# A nanobody against an HTH domain protein

Target, an HTH domain protein: MVNERFTPTENQERVLDVFKKGREIPDEPWGYANPLRIRAETGMKKQRVNDALGSLVDAGWIEQHHVDDEPVRGLYRFVDDPREE

Starting nanobody, numbered sequentially rather than by an antibody scheme: QVQLVESGGGLVQAGGSLRLSCAASGIIEGIVDMGWYRQAPGKERELVAGILLIIDITYYADSVKGRFTISRDNAKNTVYLQMNSLKPEDTAVYYCAADEVGLLDDDYWGQGTQVTVSS

Folding the sequences together gives this model.
Amino acid sequence: MVNERFTPTENQERVLDVFKKGREIPDEPWGYANPLRIRAETGMKKQRVNDALGSLVDAGWIEQHHVDDEPVRGLYRFVDDPREE
Amino acid sequence: QVQLVESGGGLVQAGGSLRLSCAASGIIEGIVDMGWYRQAPGKERELVAGILLIIDITYYADSVKGRFTISRDNAKNTVYLQMNSLKPEDTAVYYCAADEVGLLDDDYWGQGTQVTVSS
Repeated sequence: MVNERFTPTENQERVLDVFKKGREIPDEPWGYANPLRIRAETGMKKQRVNDALGSLVDAGWIEQHHVDDEPVRGLYRFVDDPREE
Repeated sequence: QVQLVESGGGLVQAGGSLRLSCAASGIIEGIVDMGWYRQAPGKERELVAGILLIIDITYYADSVKGRFTISRDNAKNTVYLQMNSLKPEDTAVYYCAADEVGLLDDDYWGQGTQVTVSS
């Protein structure tokens, strides 16, 4: 359930961009990120990254990754950006 | 309590190769990412390469794609960085880092290993 009315802040956009990295490259895996990679690529402090992840999860634009229906703590995947077709 | 020990740094001529190793020890359950970062004098630390251990997906900074390869040996809890076609701009201290996204919101970092690429 993706919240189509959610409007990301600048920080949430920076985090979302990490998940989108590599999307345009054929056959290259993309759409996954963890907080360390996000902090390294954005330069954002830990709390700001964690807050942005929470908001993006609440909006349904990203989610925690699951293995056998169990969430993997600290691993997230891209679901959708409803502003894109 | 995770300890990361880097090795394999040194001096190499441009066009050469080096292989860095990062051995993880201690209480290593819950580590979900290991990777390499570098810092040149007067510059900010930057991502080089990482691996999402659960799903075995690697990722790279654009500046090293095609030249560097990250890999792992699960039996030894060790991550490697194969660096080929080295350039003077690759000169930096290389740090191994691990992300444990458990109860403690902390990263683990190694001591760093110097890589110097002469032209």

All structures and changes in binding here are computed, not measured.

## The CDR loops and target Arg37

The first mutant combines V32Y and Y59S. In CDR1, Val32 grazes target Arg73 and Gly74, while Tyr59 in CDR2 rests against target Arg37. The bottom line is poorer predicted binding. No reliable pose emerges, and either mutation could be responsible.

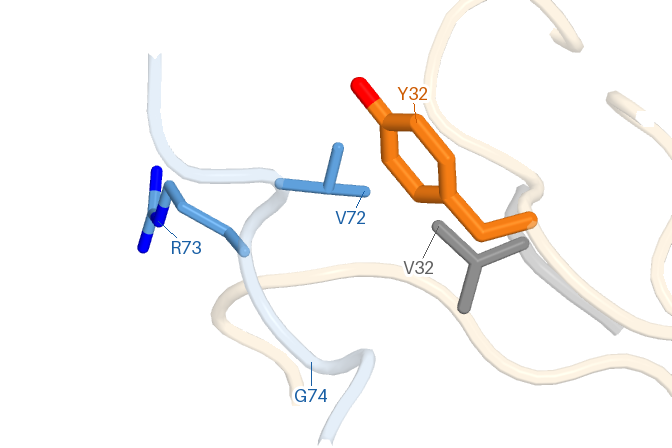
V32Y overlaid on the earlier pose near Val72, Arg73 and Gly74, with the old side chain gray, the new one orange and target residues blue. The close-ups each come from a single predicted structure, whose polar contacts are dashed; the text counts only contacts that most of the models share.

Y59K alone replaces the ring lying against target Arg37. This variant shows sharply reduced predicted binding and no dependable pose. Lysine and serine both remove an aromatic face that probably suits the arginine, and lysine may also repel it.

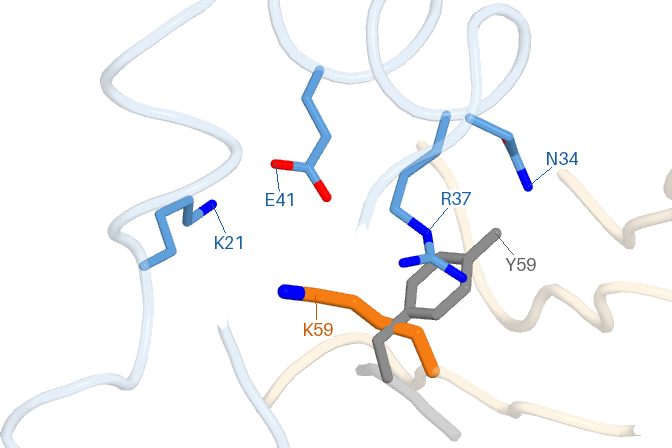
Y59K with target Asn34, Arg37 and Glu41.

In CDR3, A98P and G102D change residues that only brush target Leu36 and Arg73, respectively. Binding drops steeply, per the model, leaving the pose uncertain. Adding proline and removing glycine both restrict a backbone, so the loop's shape may suffer.

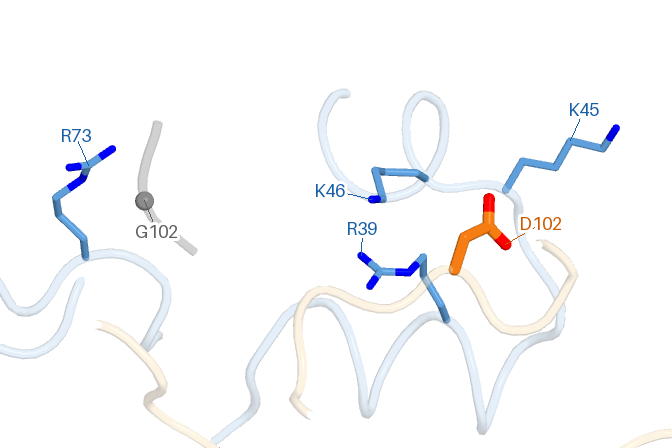
G102D overlaid on the earlier pose, with target Lys46 and Arg73.

V32E, G102Q and D107Y alter two light contacts around target Arg73 and remove Asp107's salt bridge to target Arg39. Predicted affinity is diminished against the current lead, still the starting design. The lost charge pair is a plausible cause, but there is no trustworthy pose to check.

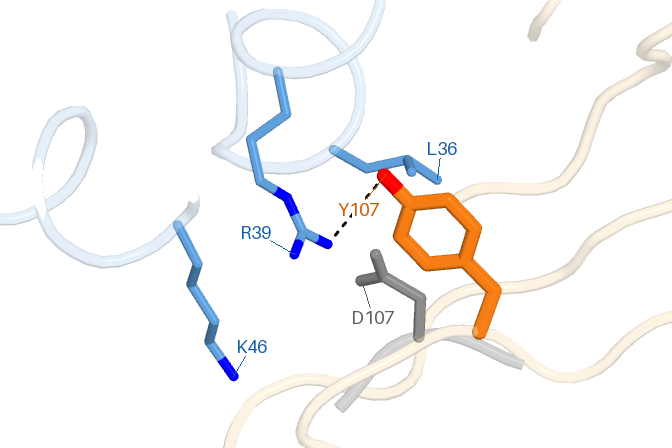
D107Y with target Leu36, Arg39 and Lys46.

## The target loop around Val72 and Leu75

I54L and I57Y change CDR2, where Ile54 meets target Val72 and Ile57 lies against target Pro29 and Tyr32. The result is weaker predicted binding. The model cannot place this mutant with confidence; perhaps these nonpolar contacts depend on side-chain shape.

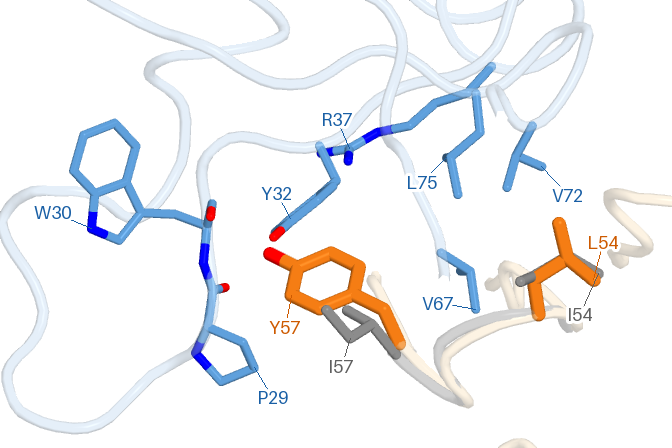
I54L and I57Y overlaid on the earlier pose, with target Pro29, Tyr32 and Val72.

V32I adds a carbon beside target Arg73 and Gly74, while I55V removes one from a residue touching target Tyr32, His65 and Leu75. This mutant shows improved predicted binding and becomes the current lead. Ile32 now packs against Gly74 and Leu75, and Val55 keeps Tyr32 and His65. Binder Val101 shifts from target Gly74 to Val72, and Asp99 loses a hydrogen bond to the target's Leu36 backbone. The pair may share the space around Leu75 better, though neither is tested alone.

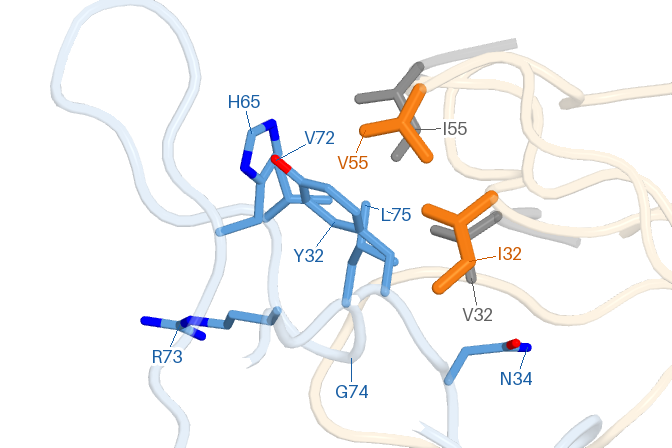
V32I and I55V with target Tyr32, His65, Gly74 and Leu75.

V101S and L103D make CDR3 more polar. Val101 sits against target Val72 and Arg73, whereas Leu103 has no lasting partner. Modelled binding holds steady, and neither mutation is kept. Ser101 hydrogen-bonds to the Arg73 backbone, Asp103 stays unengaged, and Asp99 regains its bond to Leu36. The polar gains may simply offset the lost packing.

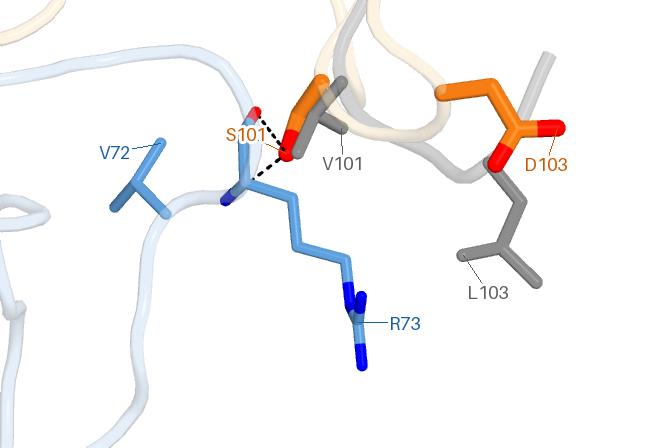
V101S and L103D with target Val72 and Arg73.

## Around target Tyr32, Asn34 and Leu36

L52Y enlarges a CDR2 residue nestled against target Tyr32, Asn34 and Leu75. Predicted affinity stays about level with the current lead, which stands. Tyr52 keeps those contacts, adds target Ala33, and hydrogen-bonds to Asn34 and Arg37. However, binder Asp33 loses the hydrogen bond it makes to Asn34 in the current lead, which may cancel the gain.

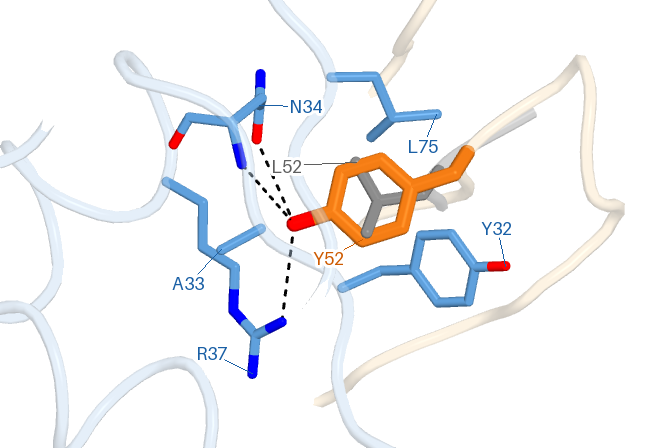
L52Y with target Tyr32, Ala33, Asn34, Arg37 and Leu75.

I32V, I57G and V101I touch all three CDRs. Ile32 contacts target Gly74 and Leu75, Ile57 covers Pro29 and Tyr32, and Val101 meets Val72 and Arg73. The upshot is much poorer predicted binding, with no settled pose. Stripping away the Ile57 side chain is a likely contributor, though undoing V32I could matter too.

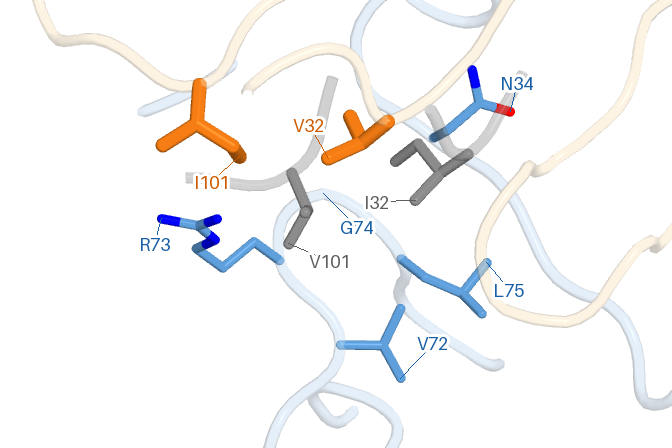
I32V and V101I with target Val72, Arg73, Gly74 and Leu75.

Next come I32Y, A98L and D99V. Ile32 leans on target Gly74 and Leu75, Ala98 skims Leu36, and Asp99 touches Leu36 while hydrogen-bonding to Asn34. The variant shows greatly reduced predicted binding. The new Tyr32 and Leu98 find no stable contacts, Val99 retains only Leu36, and binder Asp33 stops packing on Asn34. The added bulk may unseat the loops.

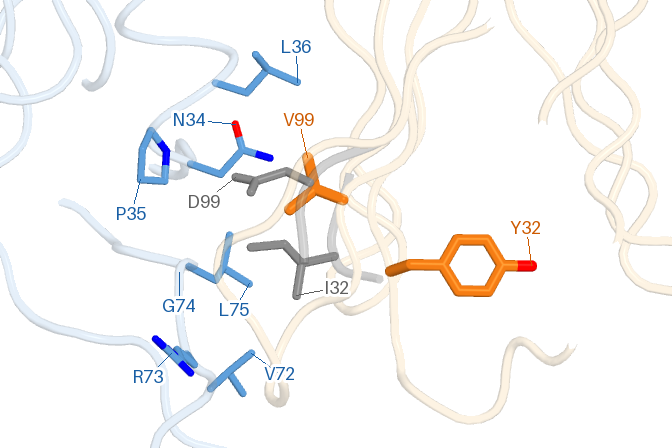
I32Y and D99V with target Asn34, Leu36, Gly74 and Leu75.

V55W and I57M replace two branched residues flanking target Tyr32, with Val55 also touching His65 and Ile57 touching Pro29. Binding falls markedly in the model, and no convincing pose is found. Tryptophan may be too large here, and flexible methionine may fit less snugly than isoleucine.

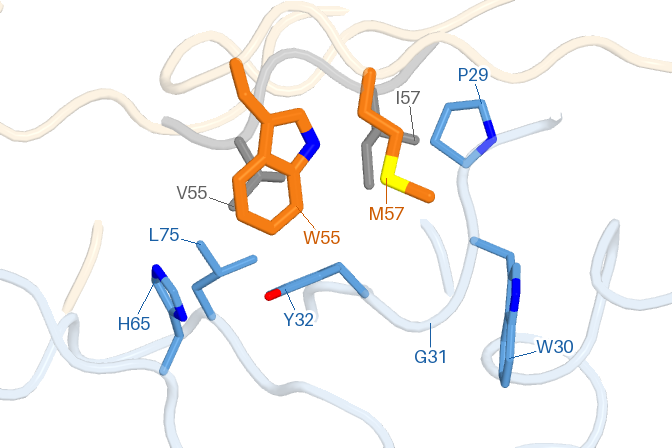
V55W and I57M overlaid on the earlier pose, with target Pro29, Tyr32 and His65.

## The CDR3 aspartates and their neighbours

D33E, I54L and D105V alter three separate contacts. Asp33 hydrogen-bonds to target Asn34, Ile54 rests on Val72 and Leu75, and Asp105 lies against Lys46, bonding to it through its own backbone. Predicted affinity falls far below the current lead's, and the pose is unresolved. A longer acid may overshoot Asn34, and valine removes a favorable charge near Lys46, but the effects cannot be separated.

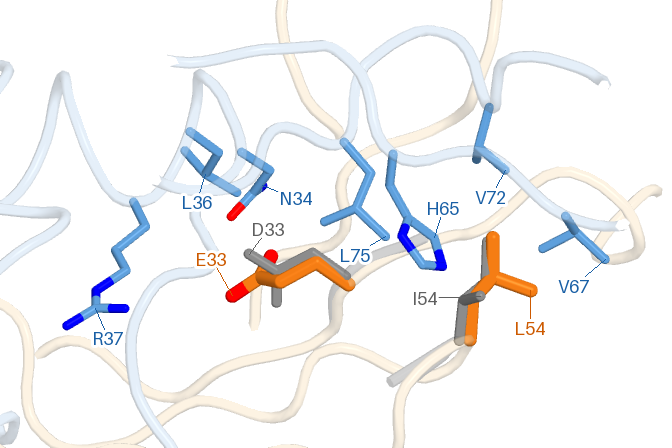
D33E and I54L with target Asn34, Val72 and Leu75.

I57S, D105G and D107N replace Ile57, which covers target Pro29 and Tyr32, and the aspartates facing target Lys46 and Arg39. The outcome is far weaker predicted binding, without a credible pose. Giving up a nonpolar contact and two charges opposite basic residues probably costs too much at once.

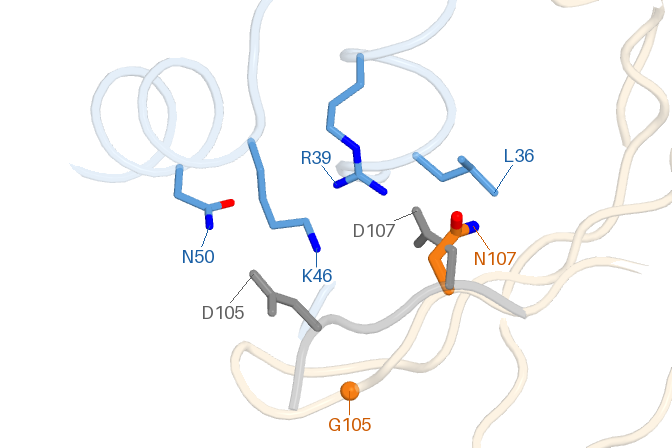
D105G and D107N overlaid on the earlier pose, with target Arg39 and Lys46.

I54V, D99L and V101S come together. Ile54 contacts target Val72 and Leu75, Asp99 touches Leu36 and hydrogen-bonds to Asn34, and Val101 meets Val72 and Arg73. This mutant shows stronger predicted binding, and all three are carried forward. Val54 keeps both partners, Leu99 packs against Asn34 and Leu36, and Ser101 bonds to the Arg73 backbone. Binder Ile32 lets go of Leu75, and Leu52 of Asn34. Leucine plausibly suits Leu36 better than a charged residue does, but no mutant isolates it.

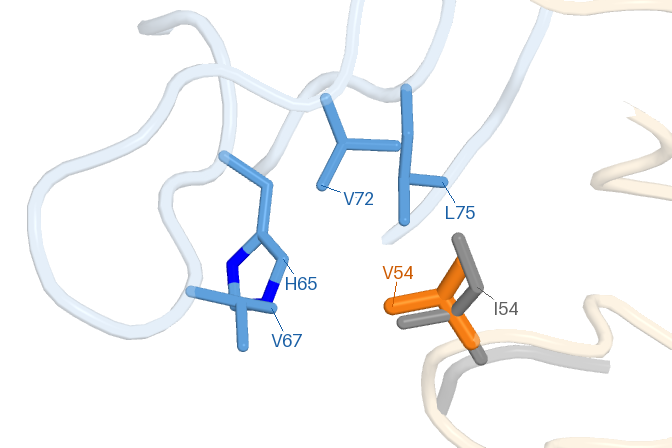
I54V with target His65, Val67, Val72 and Leu75.

## Between target Tyr32 and Gly74

L52Y returns in this new background, where Leu52 touches only target Tyr32. Modelled binding rises, making this the current lead. Tyr52 packs against target Tyr32, Ala33, Asn34 and Leu75, and hydrogen-bonds to Arg37 and the Tyr32 backbone. Binder Asp107 picks up Leu36, while Val54 releases Leu75. This time Asp33 keeps its bond to Asn34 and the leucine had fewer contacts to begin with, which may explain the different outcome.

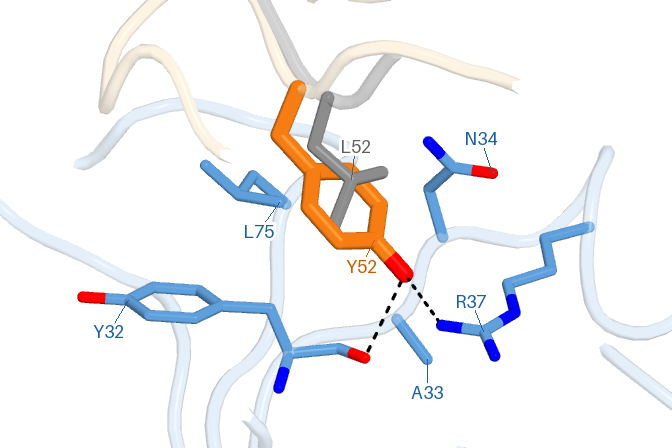
L52Y with target Tyr32, Ala33, Asn34, Arg37 and Leu75.

I32Y alone replaces the isoleucine now resting on target Val72 and Gly74. Predicted affinity is greatly diminished against the current lead. Yet the tyrosine keeps both partners, adds Asn34 and Leu75, and hydrogen-bonds to the Gly74 backbone, while only Asp107's contact with Leu36 is lost. The contacts do not explain the drop, though all three mutants with tyrosine here fare worse.

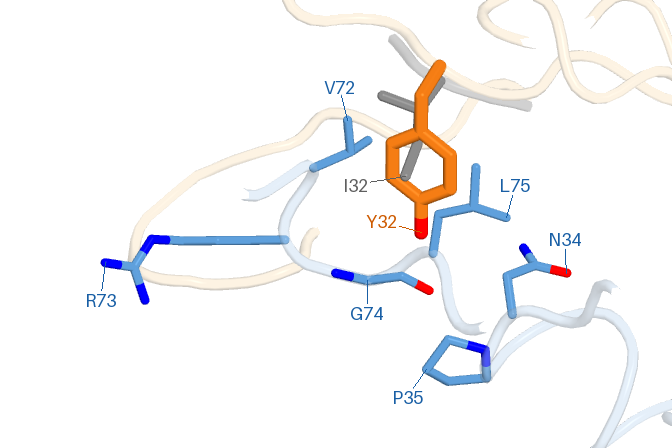
I32Y with target Asn34, Val72, Gly74 and Leu75.

## What the target wants

The best design carries V32I, L52Y, I54V, I55V, D99L and V101S. It has a confidently modelled interface and is predicted to bind far better than the starting nanobody.

Its sequence: QVQLVESGGGLVQAGGSLRLSCAASGIIEGIIDMGWYRQAPGKERELVAGIYLVVDITYYADSVKGRFTISRDNAKNTVYLQMNSLKPEDTAVYYCAALESGLLDDDYWGQGTQVTVSS

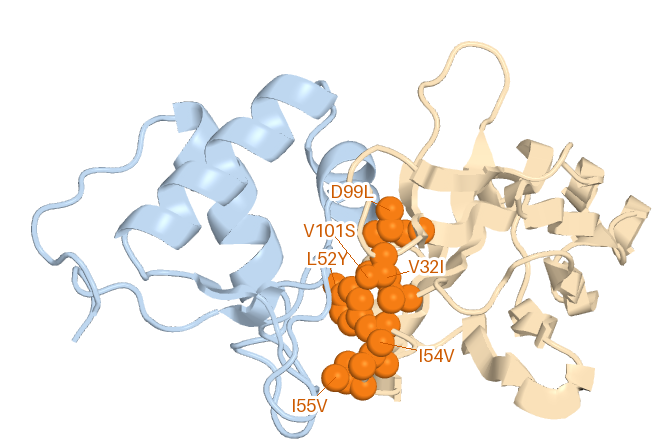
The final complex, with the target pale blue, the binder pale orange and the mutated side chains as orange spheres.

The predictions favor compact, branched side chains on the target's loops: Ile32 against Val72 and Gly74, Val54 against Val72, and Val55 and Ile57 around target Tyr32. They favor Tyr52 and Tyr59 beside target Arg37, with Tyr52's benefit depending on the surrounding sequence. Leu99 covers target Leu36, helped by framework Tyr37 and Trp109, while framework Leu47 meets target Glu41.

The polar anchors are binder Asp33 to target Asn34, Ser101 to the Arg73 backbone, and salt bridges from Asp107 to Arg39 and Lys65 to Glu28.

The clearest things to avoid are tyrosine at binder position 32 and lysine at 59. Judging only from combined mutations, the predictions also disfavor enlarging 54 or 55, replacing Ile57, altering Ala98 or Gly102, and neutralizing Asp105 or Asp107. Extra contacts alone do not guarantee better predicted binding.